Designing a minibinder against a Bifidobacterium toxin

The target was a toxin from Bifidobacterium, possibly a single domain of it: MRSFEFVKVDESARKHGLKDEEIRYAVRHPFGFQQTLGNPEKPTFAFVGPRHEGGSPHNAIEVIVAKRADGFLHAFHAMPFTDRWRHLLYRR

The starting design was a 92-residue minibinder: GKLDLSDLSVERIVRDGKTIYRISWDGLSAEVPISLLKKPDGTPVPQLVSLSDDINLLVELDEKKKTLKITVYKRNKKNDSYDESEKEVPVQ

The predicted pose of the binder on its target:
């Protein structure tokens, strides 16, 4: 299982009212995720995950992150999970 | 949205019998095979596509409308955030 421990939250990710800790938790413990096409050296990922330990898929959030030169995943989009990412609920 | 998407374009390419969409914006381009935008049963699958380190696209195919819905995320380094705009672009 790949670990995504190094997460920073950008201001644009906060615009839908999610807490930084919820965003970090979903990235670190996702139900599923998908990597970008292209640019394998600085990938972008889409995650769907719980907001906290024991969180259910019903209350999942979606998070988009970009890996940057500092080695961190920078979350730049986060909001309550939408149906377009439903396929990620079982893709680990 | 904050981004000028008037020059965002999609070209349909057939290569070895397979449909590929070439998406261009801001002098950059990337290719997405149609097979990655849906499951075999036709269910849409969104894809993240990198145009550069700082520009990422979310691409969603609507086969009934014959459109791609493209959300552009461009990093604004001055405020360490991303500007976002979306556009539906007809495909052939």
């Amino acid at each position: 299982m790949r670990s995504f421990e190094f997460v920073k939250v950008d201001e644009s990710a906060r615009k839908h009212g999610l807490k930084d800790e919820e965003i970090r938790y979903a990235v670190r413990h996702p139900f599923g995720f998908q990597q970008t096409l292209g640019n394998p050296e600085k990938p972008t990922f889409a995650f769907v995950g719980p907001r906290h330990e024991g969180g259910s898929p019903h209350n999942a959030i979606e998070v988009i992150v970009a890996k940057r030169a500092d080695g961190f995943l920078h979350a730049f989009h986060a909001m309550p999970f939408t149906d377009r990412w439903r396929h990620l609920l079982y893709r680990r | 949205g904050k981004l000028d998407l008037s020059d965002l374009s999609v070209e349909r390419i057939v290569r070895d019998g397979k449909t590929i969409y070439r998406i261009s914006w801001d002098g950059l381009s990337a290719e997405v095979p149609i097979s990655l935008l849906k499951k075999p049963d036709g269910t849409p699958v969104p894809q993240l596509v990198s145009l550069s380190d700082d520009i990422n696209l979310l691409v969603e195919l609507d086969e009934k409308k014959k459109t791609l819905k493209i959300t552009v995320y461009k990093r604004n380094k001055k405020n360490d955030s991303y500007d976002e705009s979306e556009k539906e672009v007809p495909v052939q």

All structures and outcomes described here were predicted by computation, and none was measured in an experiment.

The first design combined Val32Asp, Pro46Asp and Tyr82Arg, and was predicted to lower affinity sharply. In the starting binder, Pro46 rested against target Arg84, Trp85 and His87, while Tyr82 lay on target Phe76 and hydrogen-bonded to Ser12 and Arg68. The variant could not be placed reliably on the target, and no single substitution could be blamed. The starting design remained the incumbent, the best so far and the base for the next design.

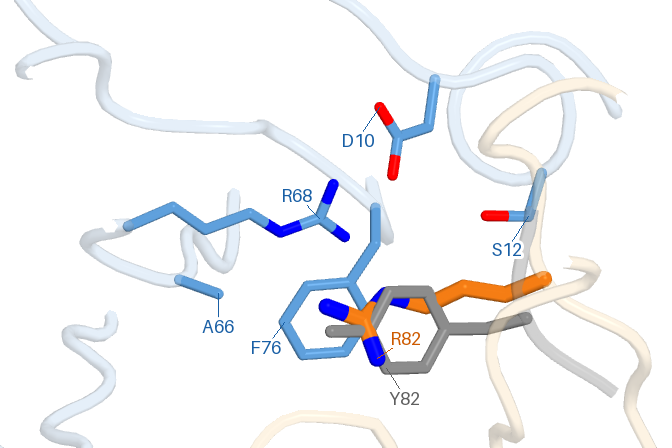
Tyr82Arg, with the old side chain gray, the new one orange, and target Asp10, Ser12, Arg68 and Phe76 blue. Each close-up shows one of several predicted models, with close polar atoms joined by dashes; the description keeps to bonds found in a majority of the models.

The design with Leu36Phe, Arg75Gln and Glu84Asp had worse computed binding than the incumbent. Phe36 kept the contact with target Leu37, and Gln75 replaced a like-charge encounter with target Arg68 with a hydrogen bond. The shorter Asp84 switched its salt bridge from target Lys15 to Arg84, and binder Gln47 lost its bond to target Gln34. These mixed changes pointed to no single cause.

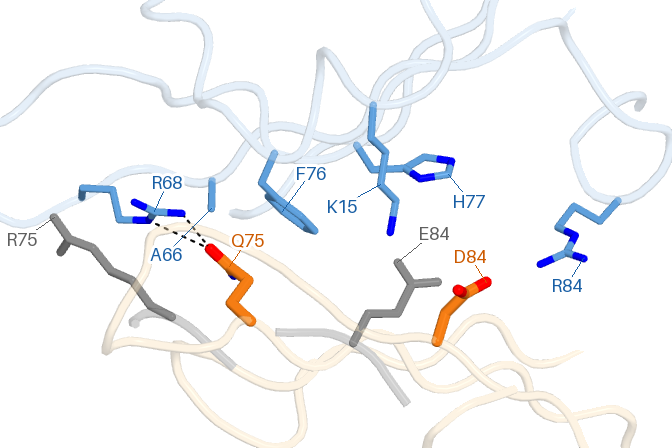
Arg75Gln and Glu84Asp with target Lys15, Arg68, Phe76 and Arg84.

Asp16Asn, Asn56His and Tyr73Phe together were expected to raise affinity. Position 16 made no lasting target contact. His56 gave up a hydrogen bond to target Thr44 but lay against both Thr44 and Phe76, while Phe73 kept the contacts with target Ile64, Phe76 and His77. An extra ring beside Phe76 may have suited this largely nonpolar patch, though the effects were not separated. All three were carried forward.

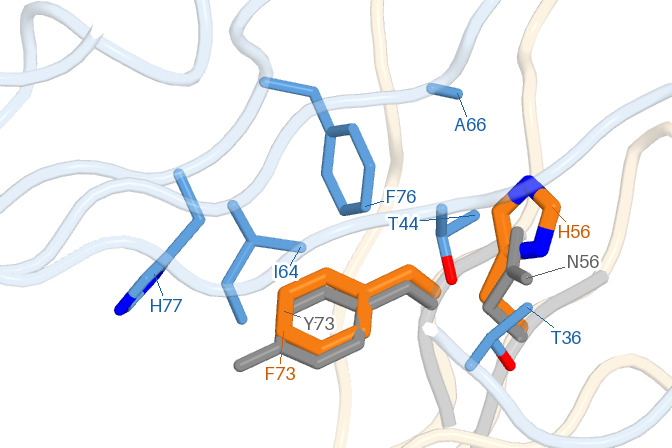
Tyr73Phe and Asn56His with target Thr44, Ile64, Phe76 and His77.

Carrying Val45Ile, the binder was predicted to bind more strongly than the incumbent. This loop position touched target His87 before and after, so isoleucine's extra carbon may simply have filled out an existing contact. The substitution was kept.

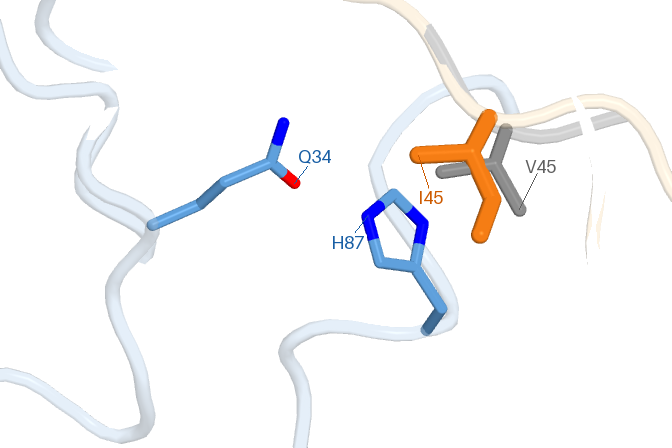
Val45Ile beside target Gln34 and His87.

Tyr82Leu was modelled as lowering affinity. Leucine on the binder's seventh strand still reached target Phe76, but the hydrogen bonds to target Arg68 and Ser12 disappeared. Other binder residues picked up bonds to Arg68, apparently without replacing what tyrosine's ring and hydroxyl had offered.

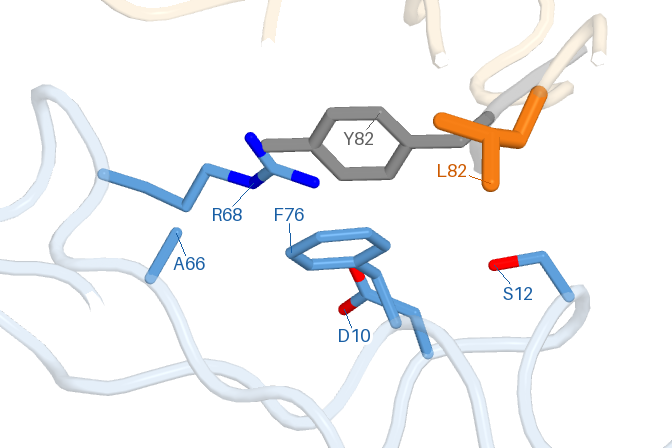
Tyr82Leu with target Ser12, Arg68 and Phe76.

With Trp25Tyr, Leu48Val and His56Gln, computed binding was far worse than the incumbent's. Position 25 stayed off the interface. On the fourth strand, the shorter Val48 touched target Thr44 but no longer reached Phe45 or Ala46, while Gln56 kept target Phe76 and lost Thr44. Poorer filling of this surface was a plausible cause, although two hydrogen bonds to target Ser12 also vanished.

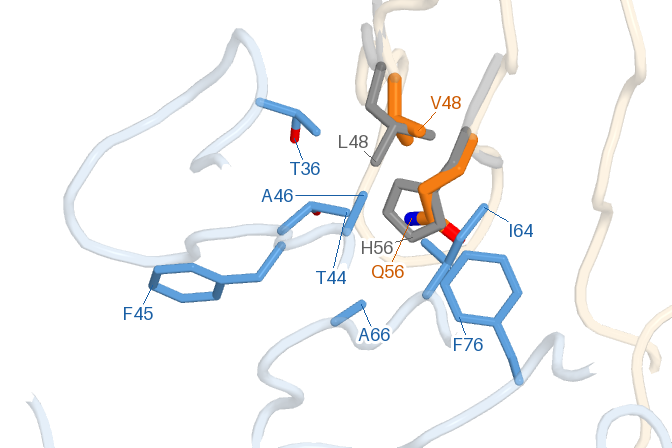
Leu48Val and His56Gln with target Thr44, Phe45, Ala46 and Phe76.

His56Ile was expected to reduce affinity for the target. Histidine on the fifth strand had spanned target Thr44 and Phe76, whereas isoleucine met only Thr44. A flat ring probably fitted beside Phe76 better than a branched chain did.

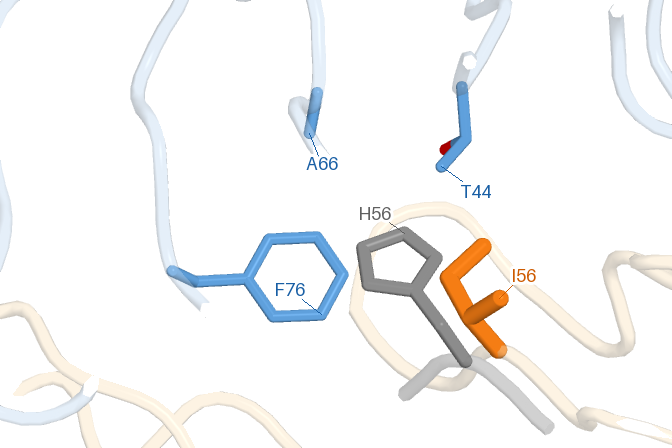
His56Ile with target Thr44, Ala66 and Phe76.

With Ser81Gly, the design was predicted to be a stronger binder than the incumbent. Glycine gave up serine's hydrogen bond to the backbone of target Ser12 and only grazed the surface. Around it, the charges regrouped: binder Asp80 left both target Arg68 and the like-charged Asp10, binder Arg75 paired with Asp10, and binder Asp53 and Asp54 engaged Arg68. Glycine's flexibility may have allowed this rearrangement. The design became the incumbent.

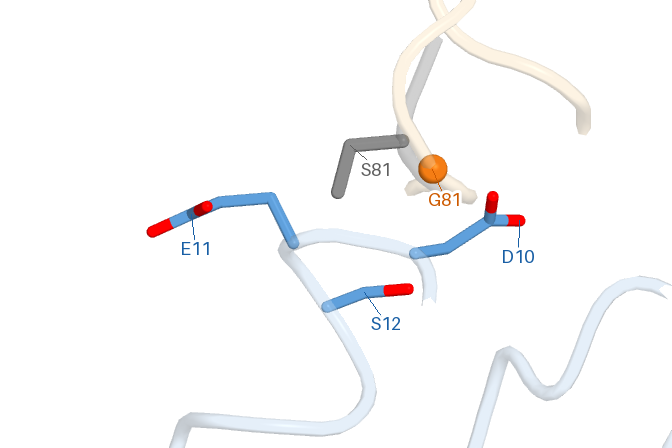
Ser81Gly beside target Asp10, Glu11 and Ser12.

Leu48Pro was modelled as greatly lowering affinity. Leucine had nestled among target Thr36, Thr44, Phe45, Ala46 and Ile64, with its backbone bonded to Thr36 and Leu37. No dependable bound structure emerged for the variant. Proline lacks a backbone amide hydrogen and distorts strands, so it probably upset both pairing and packing.

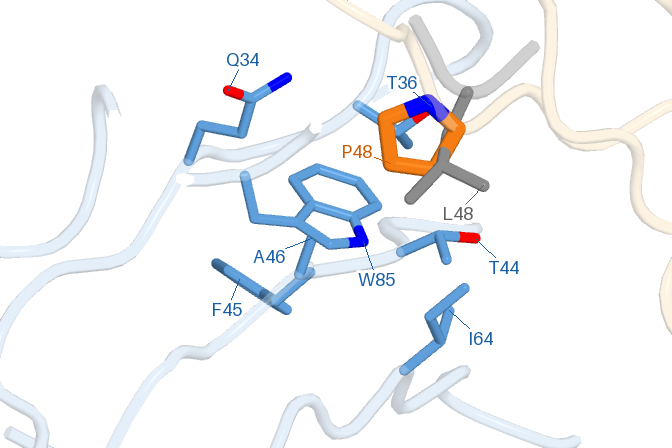
Leu48Pro with target Thr36, Thr44, Phe45, Ala46 and Ile64.

For Gln47Met, Asp80Ile and Glu84Asp together, predicted binding fell far below the incumbent's. Met47 leaned on target Leu37, Ile80 shifted its packing from target Glu11 to Asp10, and Asp84 kept the salt bridge to target Lys15. Binder Asp53 and Asp54 both let go of target Arg68. That loss, or a greasy side chain against an acidic loop, may have contributed.

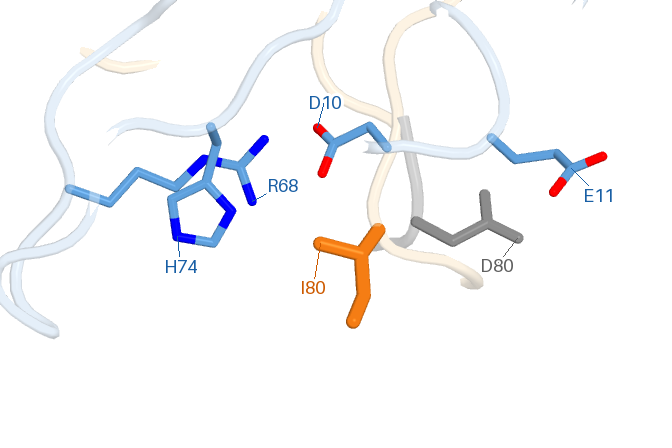
Asp80Ile with target Asp10, Glu11, Arg68 and His74.

Leu48Trp was expected to weaken binding severely. Tryptophan kept the backbone bond to target Leu37 and reached Phe76, His77 and Trp85, but abandoned Thr44, Phe45 and Ala46. The ring was probably too large for leucine's niche, and its new contacts did not compensate.

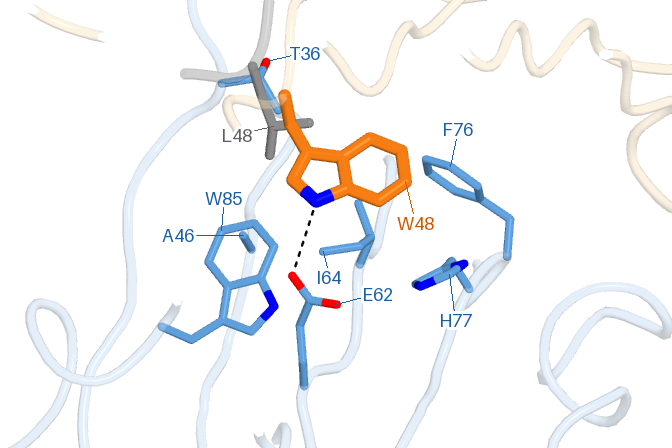
Leu48Trp with target Ala46, Ile64, Phe76, His77 and Trp85.

Carrying Leu58Val, the binder was predicted to bind about as well as the incumbent. Either side chain on the fifth strand touched target Trp85, suggesting some tolerance for size there. The incumbent stayed, with Leu58.

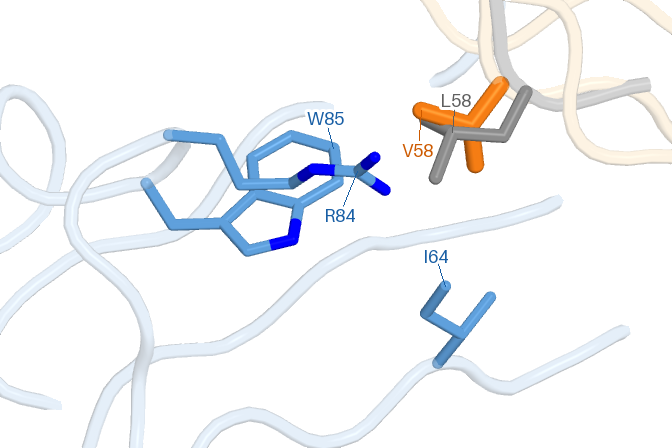
Leu58Val with target Ile64, Arg84 and Trp85.

The combination of Leu48Arg, Asp53Ser and Asp80His was computed to lower affinity drastically. It replaced the leucine, an aspartate paired with target Lys42, and another lying against target Glu11, and no reliable binding arrangement was found. Putting a charge into leucine's mostly nonpolar niche was a likely problem, but was not tested alone.

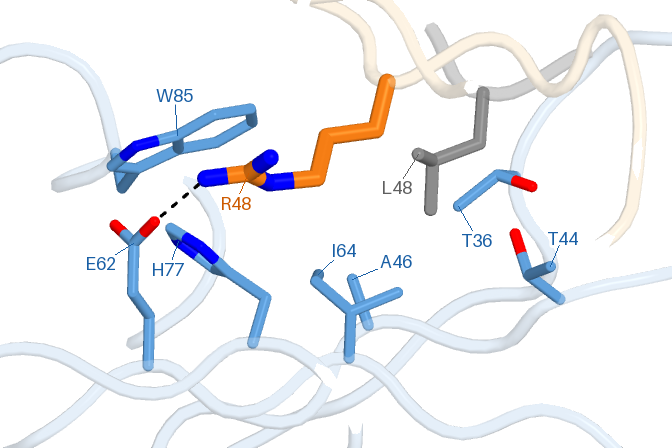
Leu48Arg with target Thr36, Ala46, Glu62 and Ile64.

The Arg75Trp design had worse predicted binding than the incumbent. Tryptophan on the sixth strand lay against target Arg68 and His74 and removed a like-charge pairing, but forfeited the salt bridge to target Asp10. Binder Asp80 also lost its backbone bond to target Glu11. These polar links seemed to be worth more than the added packing.

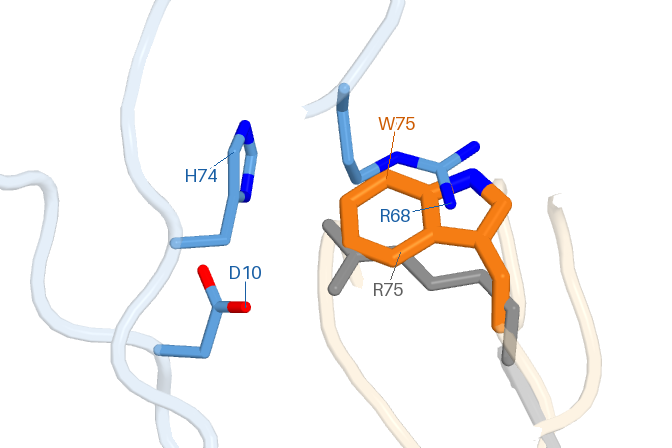
Arg75Trp with target Asp10, Arg68 and His74.

Thr43Asn, Asn79Gly and Gly81Thr were expected to lower affinity. Neither Asn43 nor Gly79 held a stable target contact. Thr81 touched target Glu11 and hydrogen-bonded to Ser12, yet binder Arg75 lost its bridge to target Asp10. This fitted the idea that flexibility at position 81 mattered more than direct bonds, though the other substitutions could have played a part.

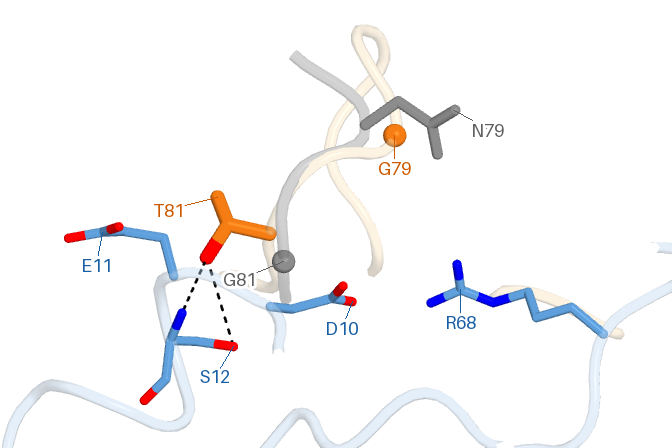
Gly81Thr and Asn79Gly with target Asp10, Glu11, Ser12 and Arg68.

Carrying His56Ile, this time alongside Gly81, the design was predicted to be a much weaker binder than the incumbent. Histidine now rested on target Ala66 and Phe76, and isoleucine again touched only Thr44. As before, binder Ser50 gained a backbone bond to target Leu37, which apparently could not offset the missing ring.

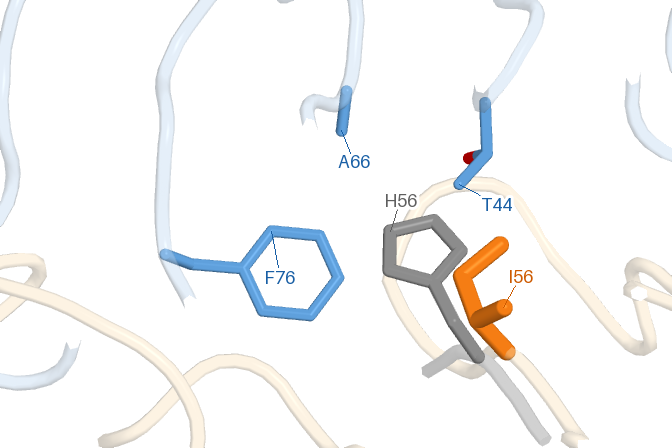
His56Ile beside target Thr44, Ala66 and Phe76.

Tyr82Ser was modelled as reducing affinity. Serine kept the backbone bond to target Ser12 and a contact with Phe76, but made no bond to Arg68. The binder's salt bridges to target Arg68 and Asp10 went too. Leucine had lost the same Arg68 hydrogen bond, suggesting that tyrosine's long polar reach mattered.

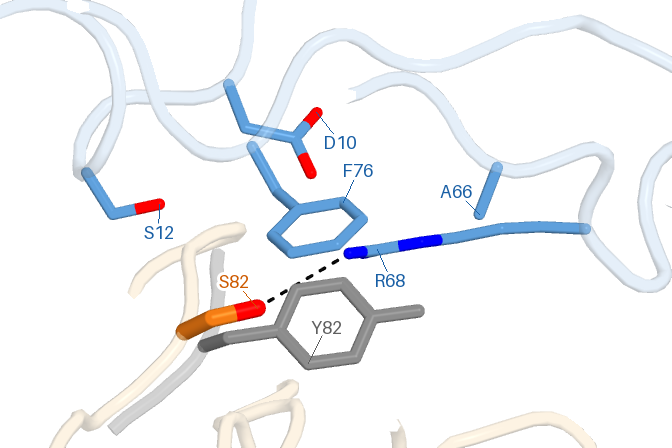
Tyr82Ser with target Asp10, Ser12, Arg68 and Phe76.

For Pro46Leu, computed binding was worse than the incumbent's. Leucine preserved the backbone bond to target Gln34 and the contacts with Arg84 and Trp85, so its own contacts did not explain the result. Binder Ile45 lost target His87, and binder Glu60 lost its bridge to target Arg84, hinting that rigid proline had helped position its surroundings.

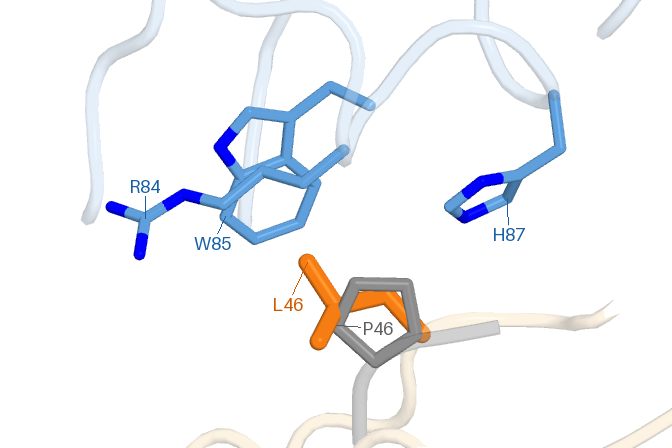
Pro46Leu with target Arg84, Trp85 and His87.

The best design overall carried Asp16Asn, Val45Ile, Asn56His, Tyr73Phe and Ser81Gly. It was predicted to bind far better than the start, with a confidently modelled interface.

Its sequence was: GKLDLSDLSVERIVRNGKTIYRISWDGLSAEVPISLLKKPDGTPIPQLVSLSDDIHLLVELDEKKKTLKITVFKRNKKNDGYDESEKEVPVQ

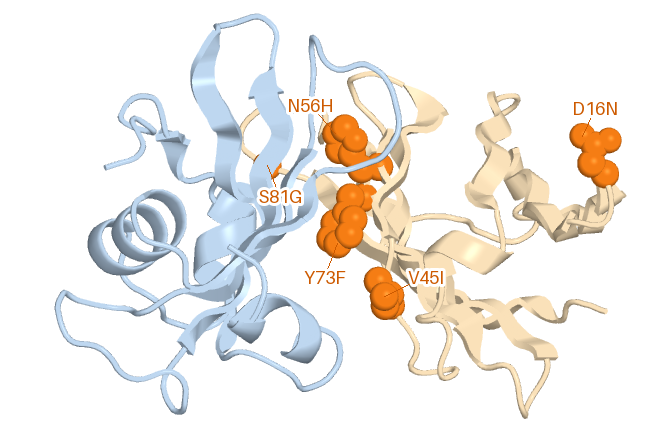
The final complex, with the target pale blue, the binder pale orange, and side chains that differ from the start as orange spheres.

The predictions favored a binder whose fourth strand bonded through its backbone to target Thr36 and Leu37, with leucine at position 48 filling the niche by target Phe45, Ala46 and Ile64. Around target Phe76 they favored rings: binder His56, Phe73 and Tyr82, the last also reaching target Arg68. Near target Trp85 and His87, they preferred binder Ile45 and Pro46, and accepted leucine or valine at 58. At the polar edge, they favored glycine at 81 and complementary charges, with binder Arg75 facing target Asp10, and binder Asp53 and Asp54 facing target Lys42 and Arg68.

They disfavored proline or a bulky ring at binder position 48, isoleucine at 56, leucine at 46, tryptophan at 75 and smaller side chains at 82. Valine and arginine at 48 also fared badly, though only in combination with other substitutions. On this target, new contacts were generally not worth having if they displaced well-fitted packing or existing charge pairs.